Biochemist: Our target is subunit G of carbon monoxide dehydrogenase from Polaribacter, possibly just one domain of it. The binder is a nanobody of 117 residues, and both chains are numbered sequentially from their first residue.
Target sequence: MNITGNKVVIDKSQEELFNFFSDLNNFEKIMPENTQKFEVDGDSFLFSLPGMPEIRLVLKEKTEFSNITLGAASSKLSFALAADIVKIEDTKSEVSLNFNGDFNPMMAMMVKKPLSKFVDTLTENISKL
Starting nanobody: QVQLQESGGGLVEAGGSLRLSCLGSGLTFSKARIGWFRQAPGKEREFVASISSSDGDTNYADSVKGRFTISRDNAKNTVYLQMSSLKPEDTAVYYCAGIGEGFRLVWGQGTQVTVSS

This is the structural model for those sequences.
Amino acid sequence: MNITGNKVVIDKSQEELFNFFSDLNNFEKIMPENTQKFEVDGDSFLFSLPGMPEIRLVLKEKTEFSNITLGAASSKLSFALAADIVKIEDTKSEVSLNFNGDFNPMMAMMVKKPLSKFVDTLTENISKL
Amino acid sequence: QVQLQESGGGLVEAGGSLRLSCLGSGLTFSKARIGWFRQAPGKEREFVASISSSDGDTNYADSVKGRFTISRDNAKNTVYLQMSSLKPEDTAVYYCAGIGEGFRLVWGQGTQVTVSS
Repeated sequence: MNITGNKVVIDKSQEELFNFFSDLNNFEKIMPENTQKFEVDGDSFLFSLPGMPEIRLVLKEKTEFSNITLGAASSKLSFALAADIVKIEDTKSEVSLNFNGDFNPMMAMMVKKPLSKFVDTLTENISKL
Repeated sequence: QVQLQESGGGLVEAGGSLRLSCLGSGLTFSKARIGWFRQAPGKEREFVASISSSDGDTNYADSVKGRFTISRDNAKNTVYLQMSSLKPEDTAVYYCAGIGEGFRLVWGQGTQVTVSS
């Protein structure tokens, strides 16, 4: 299952955005309003959305200043959320989010719509930075 | 441990209507995304419909859009599937499912729906 958010242009440098996403406390600023729990612990954060289990995302990879990838904390779950940051000008960048998950087909049908809405909401909130 | 129990299945003539119920126990139902799946003999279990926990957001398989309606009553810990304009190809065991811990589906026991021509 793969969900790609819309590309959004932000009047911030690539480095500013990379540093924003690298500080996991900043994710609280872009989470949906209906987020029921948000807690940072080191290189991870925990959150919950209505109707979904708690999710812990752990920082997996950073590539300065173009990509940050968060992944599932558990080896039993195979999903990742990545932010791609493309420089347009010194103070203007394009951001896109990608969610990739290896869910069985029945679970995928249950979660695709709420996860798509989650990615869309994150993207919208990022566009307002 | 959460449990789901379906009811309301039966025999119905083509073009008829039937309402299935999914009762939750041991589950915080107001927080759960609940779905209906179905399995015909010799076929894989397939998605029918789902409803979100609090905002009533719904999703339907293309084969049932316009004919089936999913709804929920959180005070009764129940999710309903109203089926209308039933066809013989809707004949299946219908299962209620919820998303459990670790992204595992929690299943009910199933209820048989048989649509005669």
What does the binding site look like?

Structural biologist: It is mostly greasy, with a charged edge. One target helix supplies Met106, Met107, Met109, Met110 and Val111, then Lys113, Pro114 and Lys117. Beside it, a loop running from Pro50 to Glu54 offers Met52, Pro53 and exposed backbone, while Ile55, Leu77 and Phe103 line a hydrophobic pocket. The nanobody covers this with its three CDR loops and a few framework residues.

Biochemist: How far can we trust what follows?

Structural biologist: The structures are computed, and so is every effect we discuss: each one reflects how a structure prediction model scores the interface, with no experiment behind it. Whether any of these nanobodies really binds is unknown.

Biochemist: Then take CDR3 first, with F103M + L105P. The binder's Phe103 fills the pocket formed by target residues Met52, Pro53, Ile55, Leu77, Phe103, Met107 and Val111, and its Leu105 lies against Met106, Met107 and Met110. Should this variant be considered a downgrade from the template?

Structural biologist: Yes, a large predicted downgrade, so the template stays as it is. The model no longer places the nanobody reliably, which leaves no new contacts to read. Losing an aromatic ring and a greasy leucine together may strip out too much hydrophobic contact, but the pair can't be separated here.

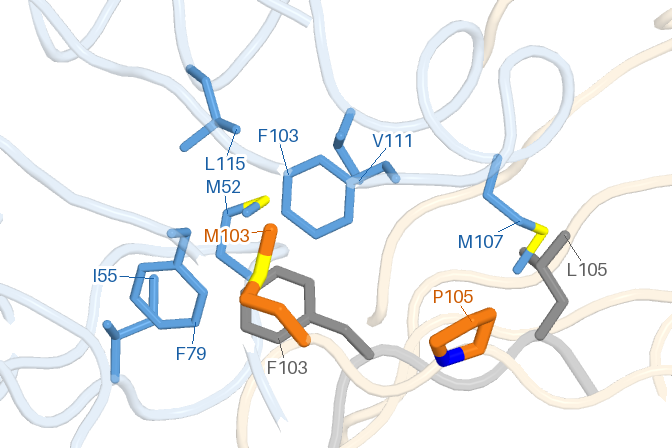
F103M + L105P in CDR3, with the old side chains gray, the new ones orange, and target residues including Met52, Ile55, Phe103 and Met107 blue. Throughout, dashed lines are the polar contacts of just the one model drawn; the text counts only contacts that most of the models share.

Biochemist: I'm planning to introduce I99L + G100N, also in CDR3. Ile99 touches the target's Pro53, Met107 and Met110, while Gly100 only brushes Pro53. What happens to binding?

Structural biologist: Binding is predicted to increase, and plainly, so both swaps enter the template. Leu99 now meets Met52, Pro53, Met107 and Val111, whereas Asn100 adds little contact of its own. Nearby, the binder's Glu101 gains a hydrogen bond to the backbone of target Glu54, though Arg33 loses one to the backbone of Met110. Leucine's flexible, greasy side chain probably suits this hydrophobic surface.

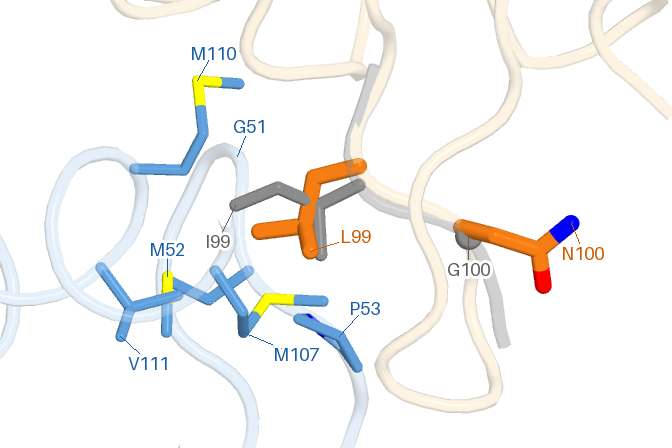
I99L + G100N beside target residues Met52, Pro53, Met107 and Val111.

Biochemist: Moving to CDR1, in which direction does I34P + G35V push binding? Both residues make only glancing contact with the target's Met110.

Structural biologist: Downward, by a large predicted margin, and the template is unchanged. The model finds no dependable placement for this variant. Proline restricts the backbone and valine adds bulk where there was none, so either could disturb the loop; the result doesn't say which matters more.

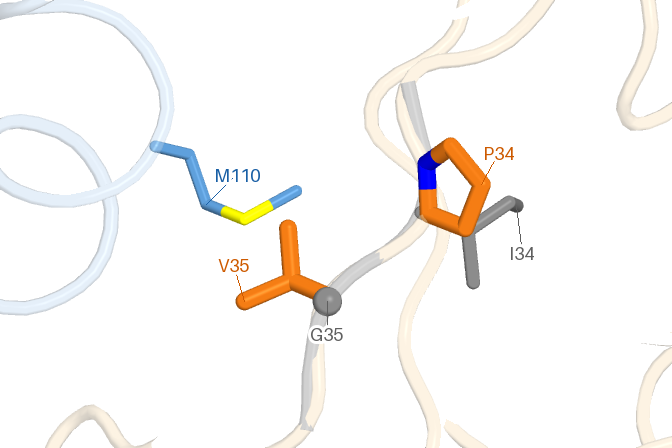
I34P + G35V laid onto the earlier design's pose, near target residue Met110.

Biochemist: We would like to know whether the G35M + S52D variant is a downgrade. Gly35 again sits lightly against Met110, and Ser52 in CDR2 just reaches the target's Pro50.

Structural biologist: Yes, a large downgrade is predicted, and the template stands. That comes despite some attractive new contacts: Met35 covers Met109 and Met110, and Asp52 forms a salt bridge with Lys113. In exchange, Thr58 loses its backbone hydrogen bond to Lys113, Asn59 leaves that lysine, and Phe37 shifts from Met110 to Met109. Perhaps the larger side chain at 35 crowds its neighbors.

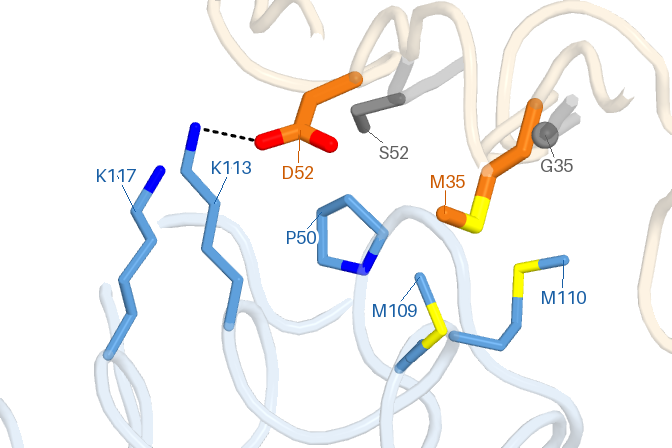
G35M + S52D near target residues Pro50, Met109, Met110 and Lys113.

Biochemist: I'm planning to introduce D57Y + E101M. Asp57, in CDR2, has a salt bridge with Lys113, and Glu101, in CDR3, has its hydrogen bond to the backbone of Glu54. What happens to binding?

Structural biologist: It is predicted to decrease, a plain loss, so neither swap is kept. Tyr57 still rests on Lys113 and Met101 touches Pro53, but both polar links are gone, as is Ser53's hydrogen bond to the backbone of Gly51. Tyrosine can't replace the negative charge opposite a lysine, which may be part of the cost.

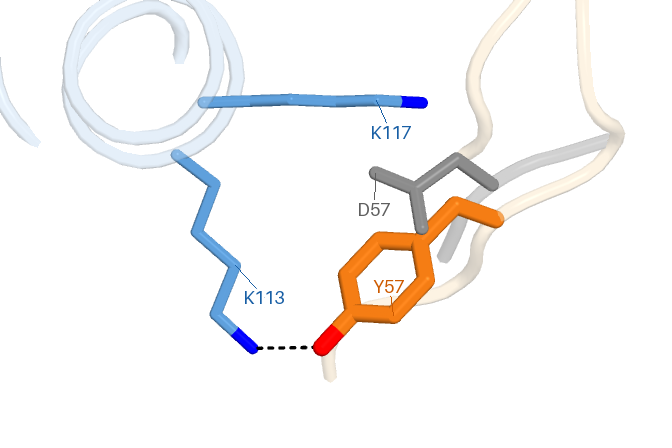
D57Y in CDR2, facing target residues Lys113 and Lys117.

Biochemist: In which direction does R33I + S52N push binding? In CDR1, Arg33 lies against Gly51, Met110 and Pro114; in CDR2, Ser52 only grazes Pro50.

Structural biologist: Upward, a plain predicted gain, and the template takes on both swaps. Ile33 now touches Gly51, Met52 and Met110, and the side chain of Asn52 hydrogen-bonds to the backbone of Pro50, where Ser54 also settles. This happens even though Lys31, Ser53 and Glu101 each lose a hydrogen bond. A greasy residue between two methionines seems a better match than a charged one, though Asn52 may deserve some of the credit.

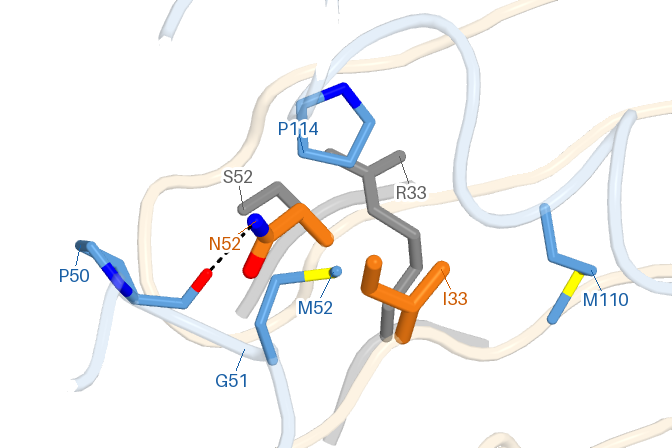
R33I + S52N around target residues Pro50, Gly51, Met52 and Met110.

Biochemist: We would like to know whether G35V + T58R should be considered a downgrade. Gly35 has its light contact with Met110, and the backbone of Thr58, in CDR2, hydrogen-bonds to Lys113.

Structural biologist: Yes, a large one by prediction, and the template holds. Again the model gives no trustworthy placement. Arg58 would bring positive charge toward a lysine, and Val35 would add bulk at the glycine, so both swaps are plausible culprits.

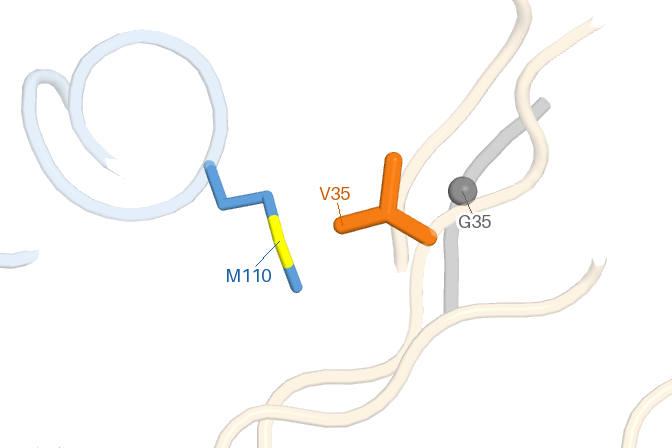
G35V in CDR1, near target residue Met110.

Biochemist: I'm planning to introduce I33Q + A97W. Ile33 is on Gly51, Met52 and Met110, and Ala97, at the start of CDR3, skims Met110. What happens to binding?

Structural biologist: Binding is predicted to decrease sharply, so the template is untouched. The predicted complex is too uncertain to give contacts. Glutamine puts a polar group among methionines, and tryptophan is far larger than alanine; either might be enough, but they weren't tried apart.

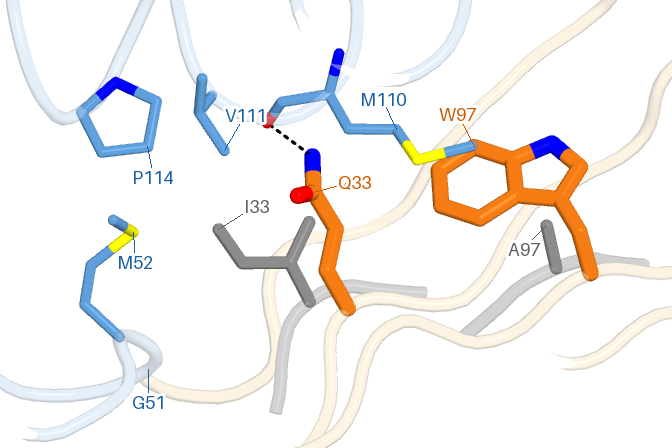
I33Q + A97W near target residues Gly51, Met52, Met110 and Val111.

Biochemist: In which direction does N52S + L99D push binding? Asn52 holds the backbone of Pro50, and Leu99 lies on Pro53, Met107 and Val111.

Structural biologist: Downward, with a large predicted loss, and the template keeps both residues. Ser52 no longer makes that hydrogen bond, and Asp99 still touches Pro53 and Met107 but not Val111. Contacts from Ser54 to Pro50 and from Asp57 to Lys113 fade too. A charged side chain on a greasy surface is the likeliest problem.

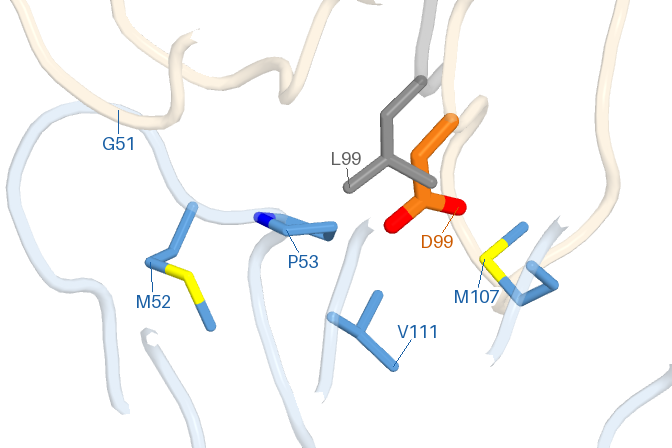
L99D in CDR3, facing target residues Met52, Pro53, Met107 and Val111.

Biochemist: We would like to know whether K31R + R104E is a downgrade. Lys31, in CDR1, just reaches Gly51, and Arg104, in CDR3, just reaches Met107.

Structural biologist: No, essentially a lateral move in the predictions, so the template isn't replaced. Arg31 and Glu104 remain as loosely engaged as the residues they replace. With so little contact at stake, a small effect is unsurprising, even with a charge reversed at 104.

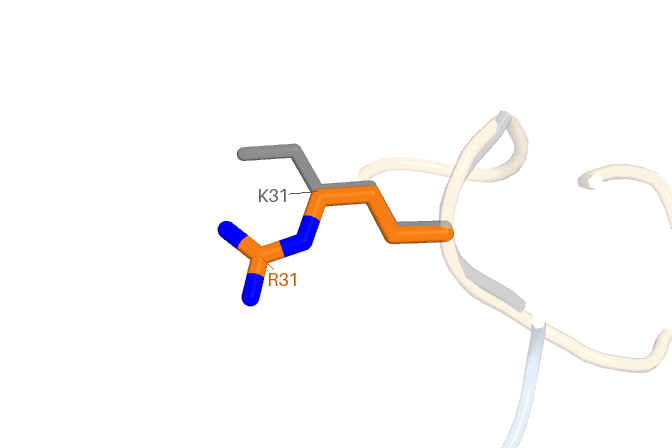
K31R in CDR1, with no target residue close enough to be drawn.

Biochemist: I'm planning to introduce D57Y + N59I, both in CDR2. Asp57 now has salt bridges with Lys113 and Lys117, while Asn59 makes slight contact with Met109 and Lys113. What happens to binding?

Structural biologist: It is expected to decrease by a large margin, and the template remains. Tyr57 turns up against Gly51 and Pro114, Ile59 leans on Lys113, and Thr58's backbone hydrogen bond to that lysine disappears. Two lysines without their acidic partner would fit the loss, although Ile59 could contribute.

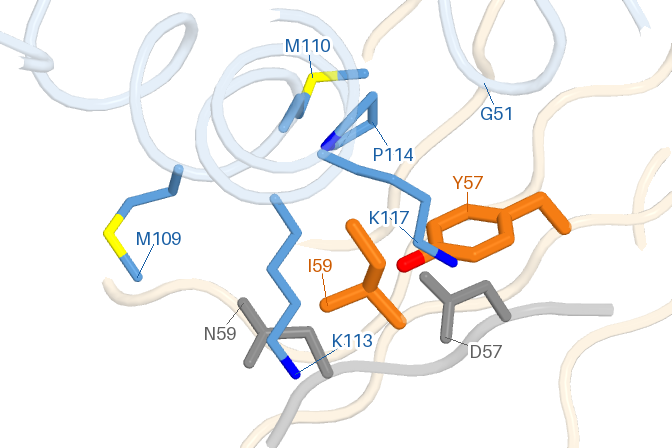
D57Y + N59I near target residues Gly51, Lys113, Pro114 and Lys117.

Biochemist: In which direction does S50D + L105P push binding? Ser50, in CDR2, grazes Met110, and Leu105 covers Met106, Met107 and Met110.

Structural biologist: Downward, again by a large predicted margin, so the template is kept. Pro105 retains only Met107, while Asp50 sits lightly by Met109 and Met110. Reduced greasy contact at 105 is a reasonable explanation, with the added charge at 50 a possible accomplice.

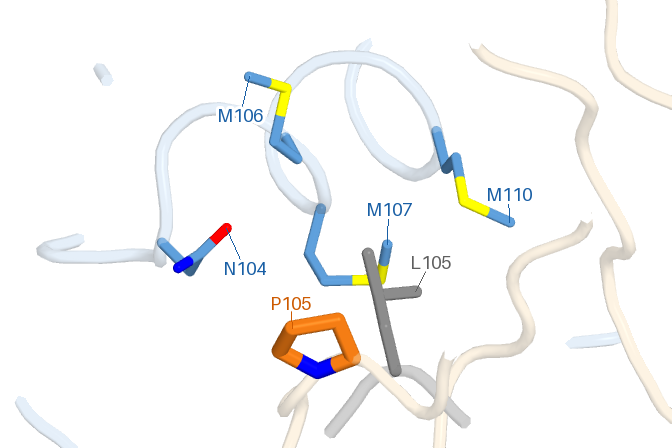
L105P in CDR3, near target residues Met106, Met107 and Met110.

Biochemist: We would like to know whether S53G + G102H should be considered a downgrade. Ser53, in CDR2, has no lasting contact with the target, and Gly102, in CDR3, only brushes Pro53 and Leu77.

Structural biologist: No, an upgrade: the predicted gain is plain, and the template adopts both swaps. Yet neither Gly53 nor His102 has a steady contact with the target, so the contacts don't explain the improvement.

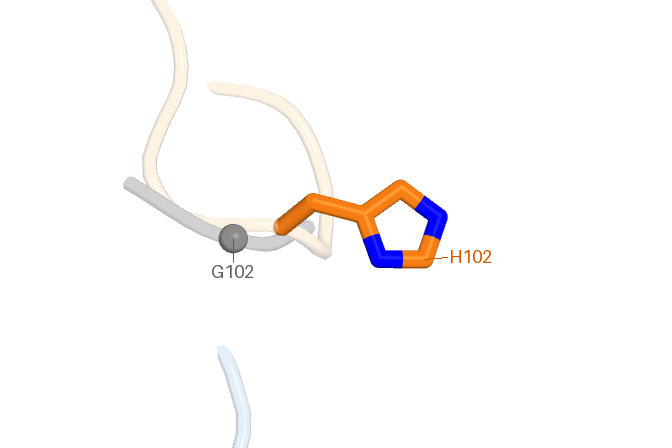
G102H in CDR3, with no target residue close enough to be drawn.

Biochemist: I'm planning to introduce I33E + F103W. Ile33 touches Gly51, Met52 and Met110, and the binder's Phe103 occupies the pocket of Met52, Pro53, Ile55, Leu77 and the target's own Phe103. What happens to binding?

Structural biologist: Binding is predicted to decrease greatly, and the template stays. Trp103 keeps all those pocket contacts and adds a hydrogen bond to the backbone of Glu54, while Glu33 retains Met110 but loses Met52. The charge placed at 33 is therefore the more obvious suspect, though tryptophan's extra size isn't cleared.

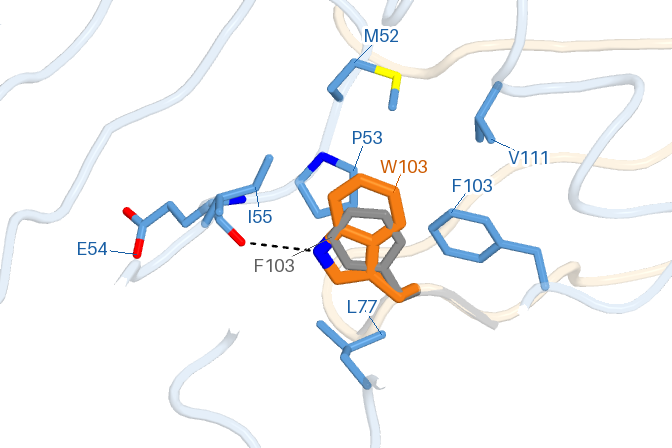
F103W in CDR3, in the pocket of target residues Met52, Pro53, Ile55, Leu77 and Phe103.

Biochemist: In which direction does S50H + F103L push binding? Ser50 lightly meets Met109 and Met110, and Phe103 is still in its pocket.

Structural biologist: Downward, a plain predicted loss, so the template doesn't change. His50 gains a hydrogen bond to the backbone of Met109 and rests on Met110, but Leu103 reaches only Pro53, Leu77 and Phe103, giving up Met52 and Ile55. Leucine is smaller than phenylalanine and probably fills the pocket less well.

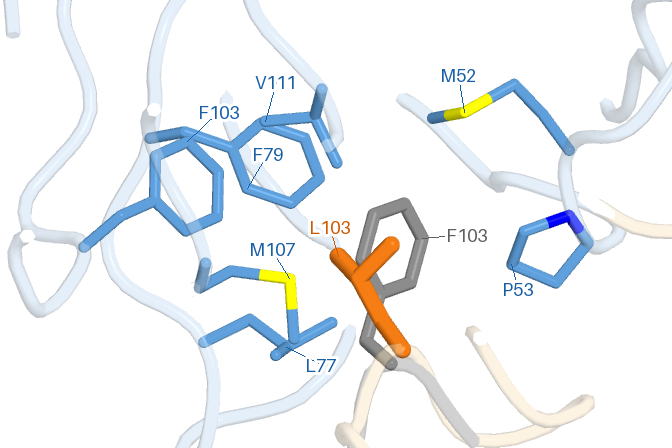
F103L in CDR3, near target residues Met52, Pro53, Leu77 and Phe103.

Biochemist: We would like to know whether I33N + G35M is a downgrade. Ile33 has its contacts with Gly51, Met52 and Met110, and Gly35 its faint one with Met110.

Structural biologist: Yes, a large predicted downgrade, and the template stands. Asn33 hydrogen-bonds to the backbone of Met110 but no longer touches Met52, and Met35 spreads over Met109 and Met110. Phe37 loses Met110, Asn52 its hydrogen bond to Pro50, and Asp57 its salt bridge with Lys117. The new contacts apparently don't repay those losses.

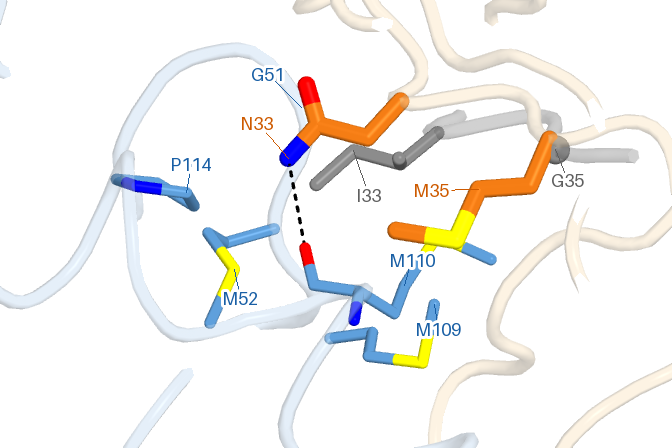
I33N + G35M near target residues Gly51, Met52, Met109 and Met110.

Biochemist: So which design is the overall best?

Structural biologist: The one that arose with S53G + G102H. It also carries I99L, G100N, R33I and S52N, and its predicted advantage over the starting nanobody is large.
Best design: QVQLQESGGGLVEAGGSLRLSCLGSGLTFSKAIIGWFRQAPGKEREFVASINGSDGDTNYADSVKGRFTISRDNAKNTVYLQMSSLKPEDTAVYYCAGLNEHFRLVWGQGTQVTVSS

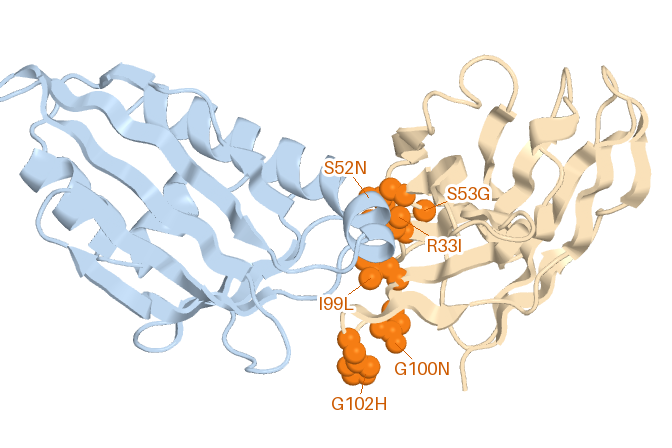
The whole final complex, with the target pale blue, the nanobody pale orange, and the side chains that differ from the start shown as orange spheres.

Biochemist: What does this target want from a binder?

Structural biologist: The predictions favor greasy side chains over the methionine-rich center. At 103, phenylalanine outdoes methionine, leucine and tryptophan in the variants tried. At 99, leucine looks best and aspartate poor; at 105, leucine is worth keeping and proline is best avoided. At 33, isoleucine is favored, while glutamine, glutamate and asparagine all accompany large losses.

Biochemist: And the polar positions?

Structural biologist: Keep an acid at 57 to face Lys113 and Lys117, since tyrosine there goes with a loss both times. Asparagine at 52 can hold the backbone of Pro50, and Thr58's backbone can hold Lys113. Leave 35 as glycine: valine and methionine each accompany large losses twice. Positions 31 and 104, at the fringe, seem tolerant.

Biochemist: How firm is all that?

Structural biologist: Every variant here joins two swaps, so each lesson about a single position is provisional. The benefit seen with Gly53 and His102 is unexplained, and the framework residues Phe37, Arg45, Phe47 and Trp107, which also contact the methionines, were never varied. The safest reading is to match grease with grease, answer the lysines with acid, and avoid bulk at 35.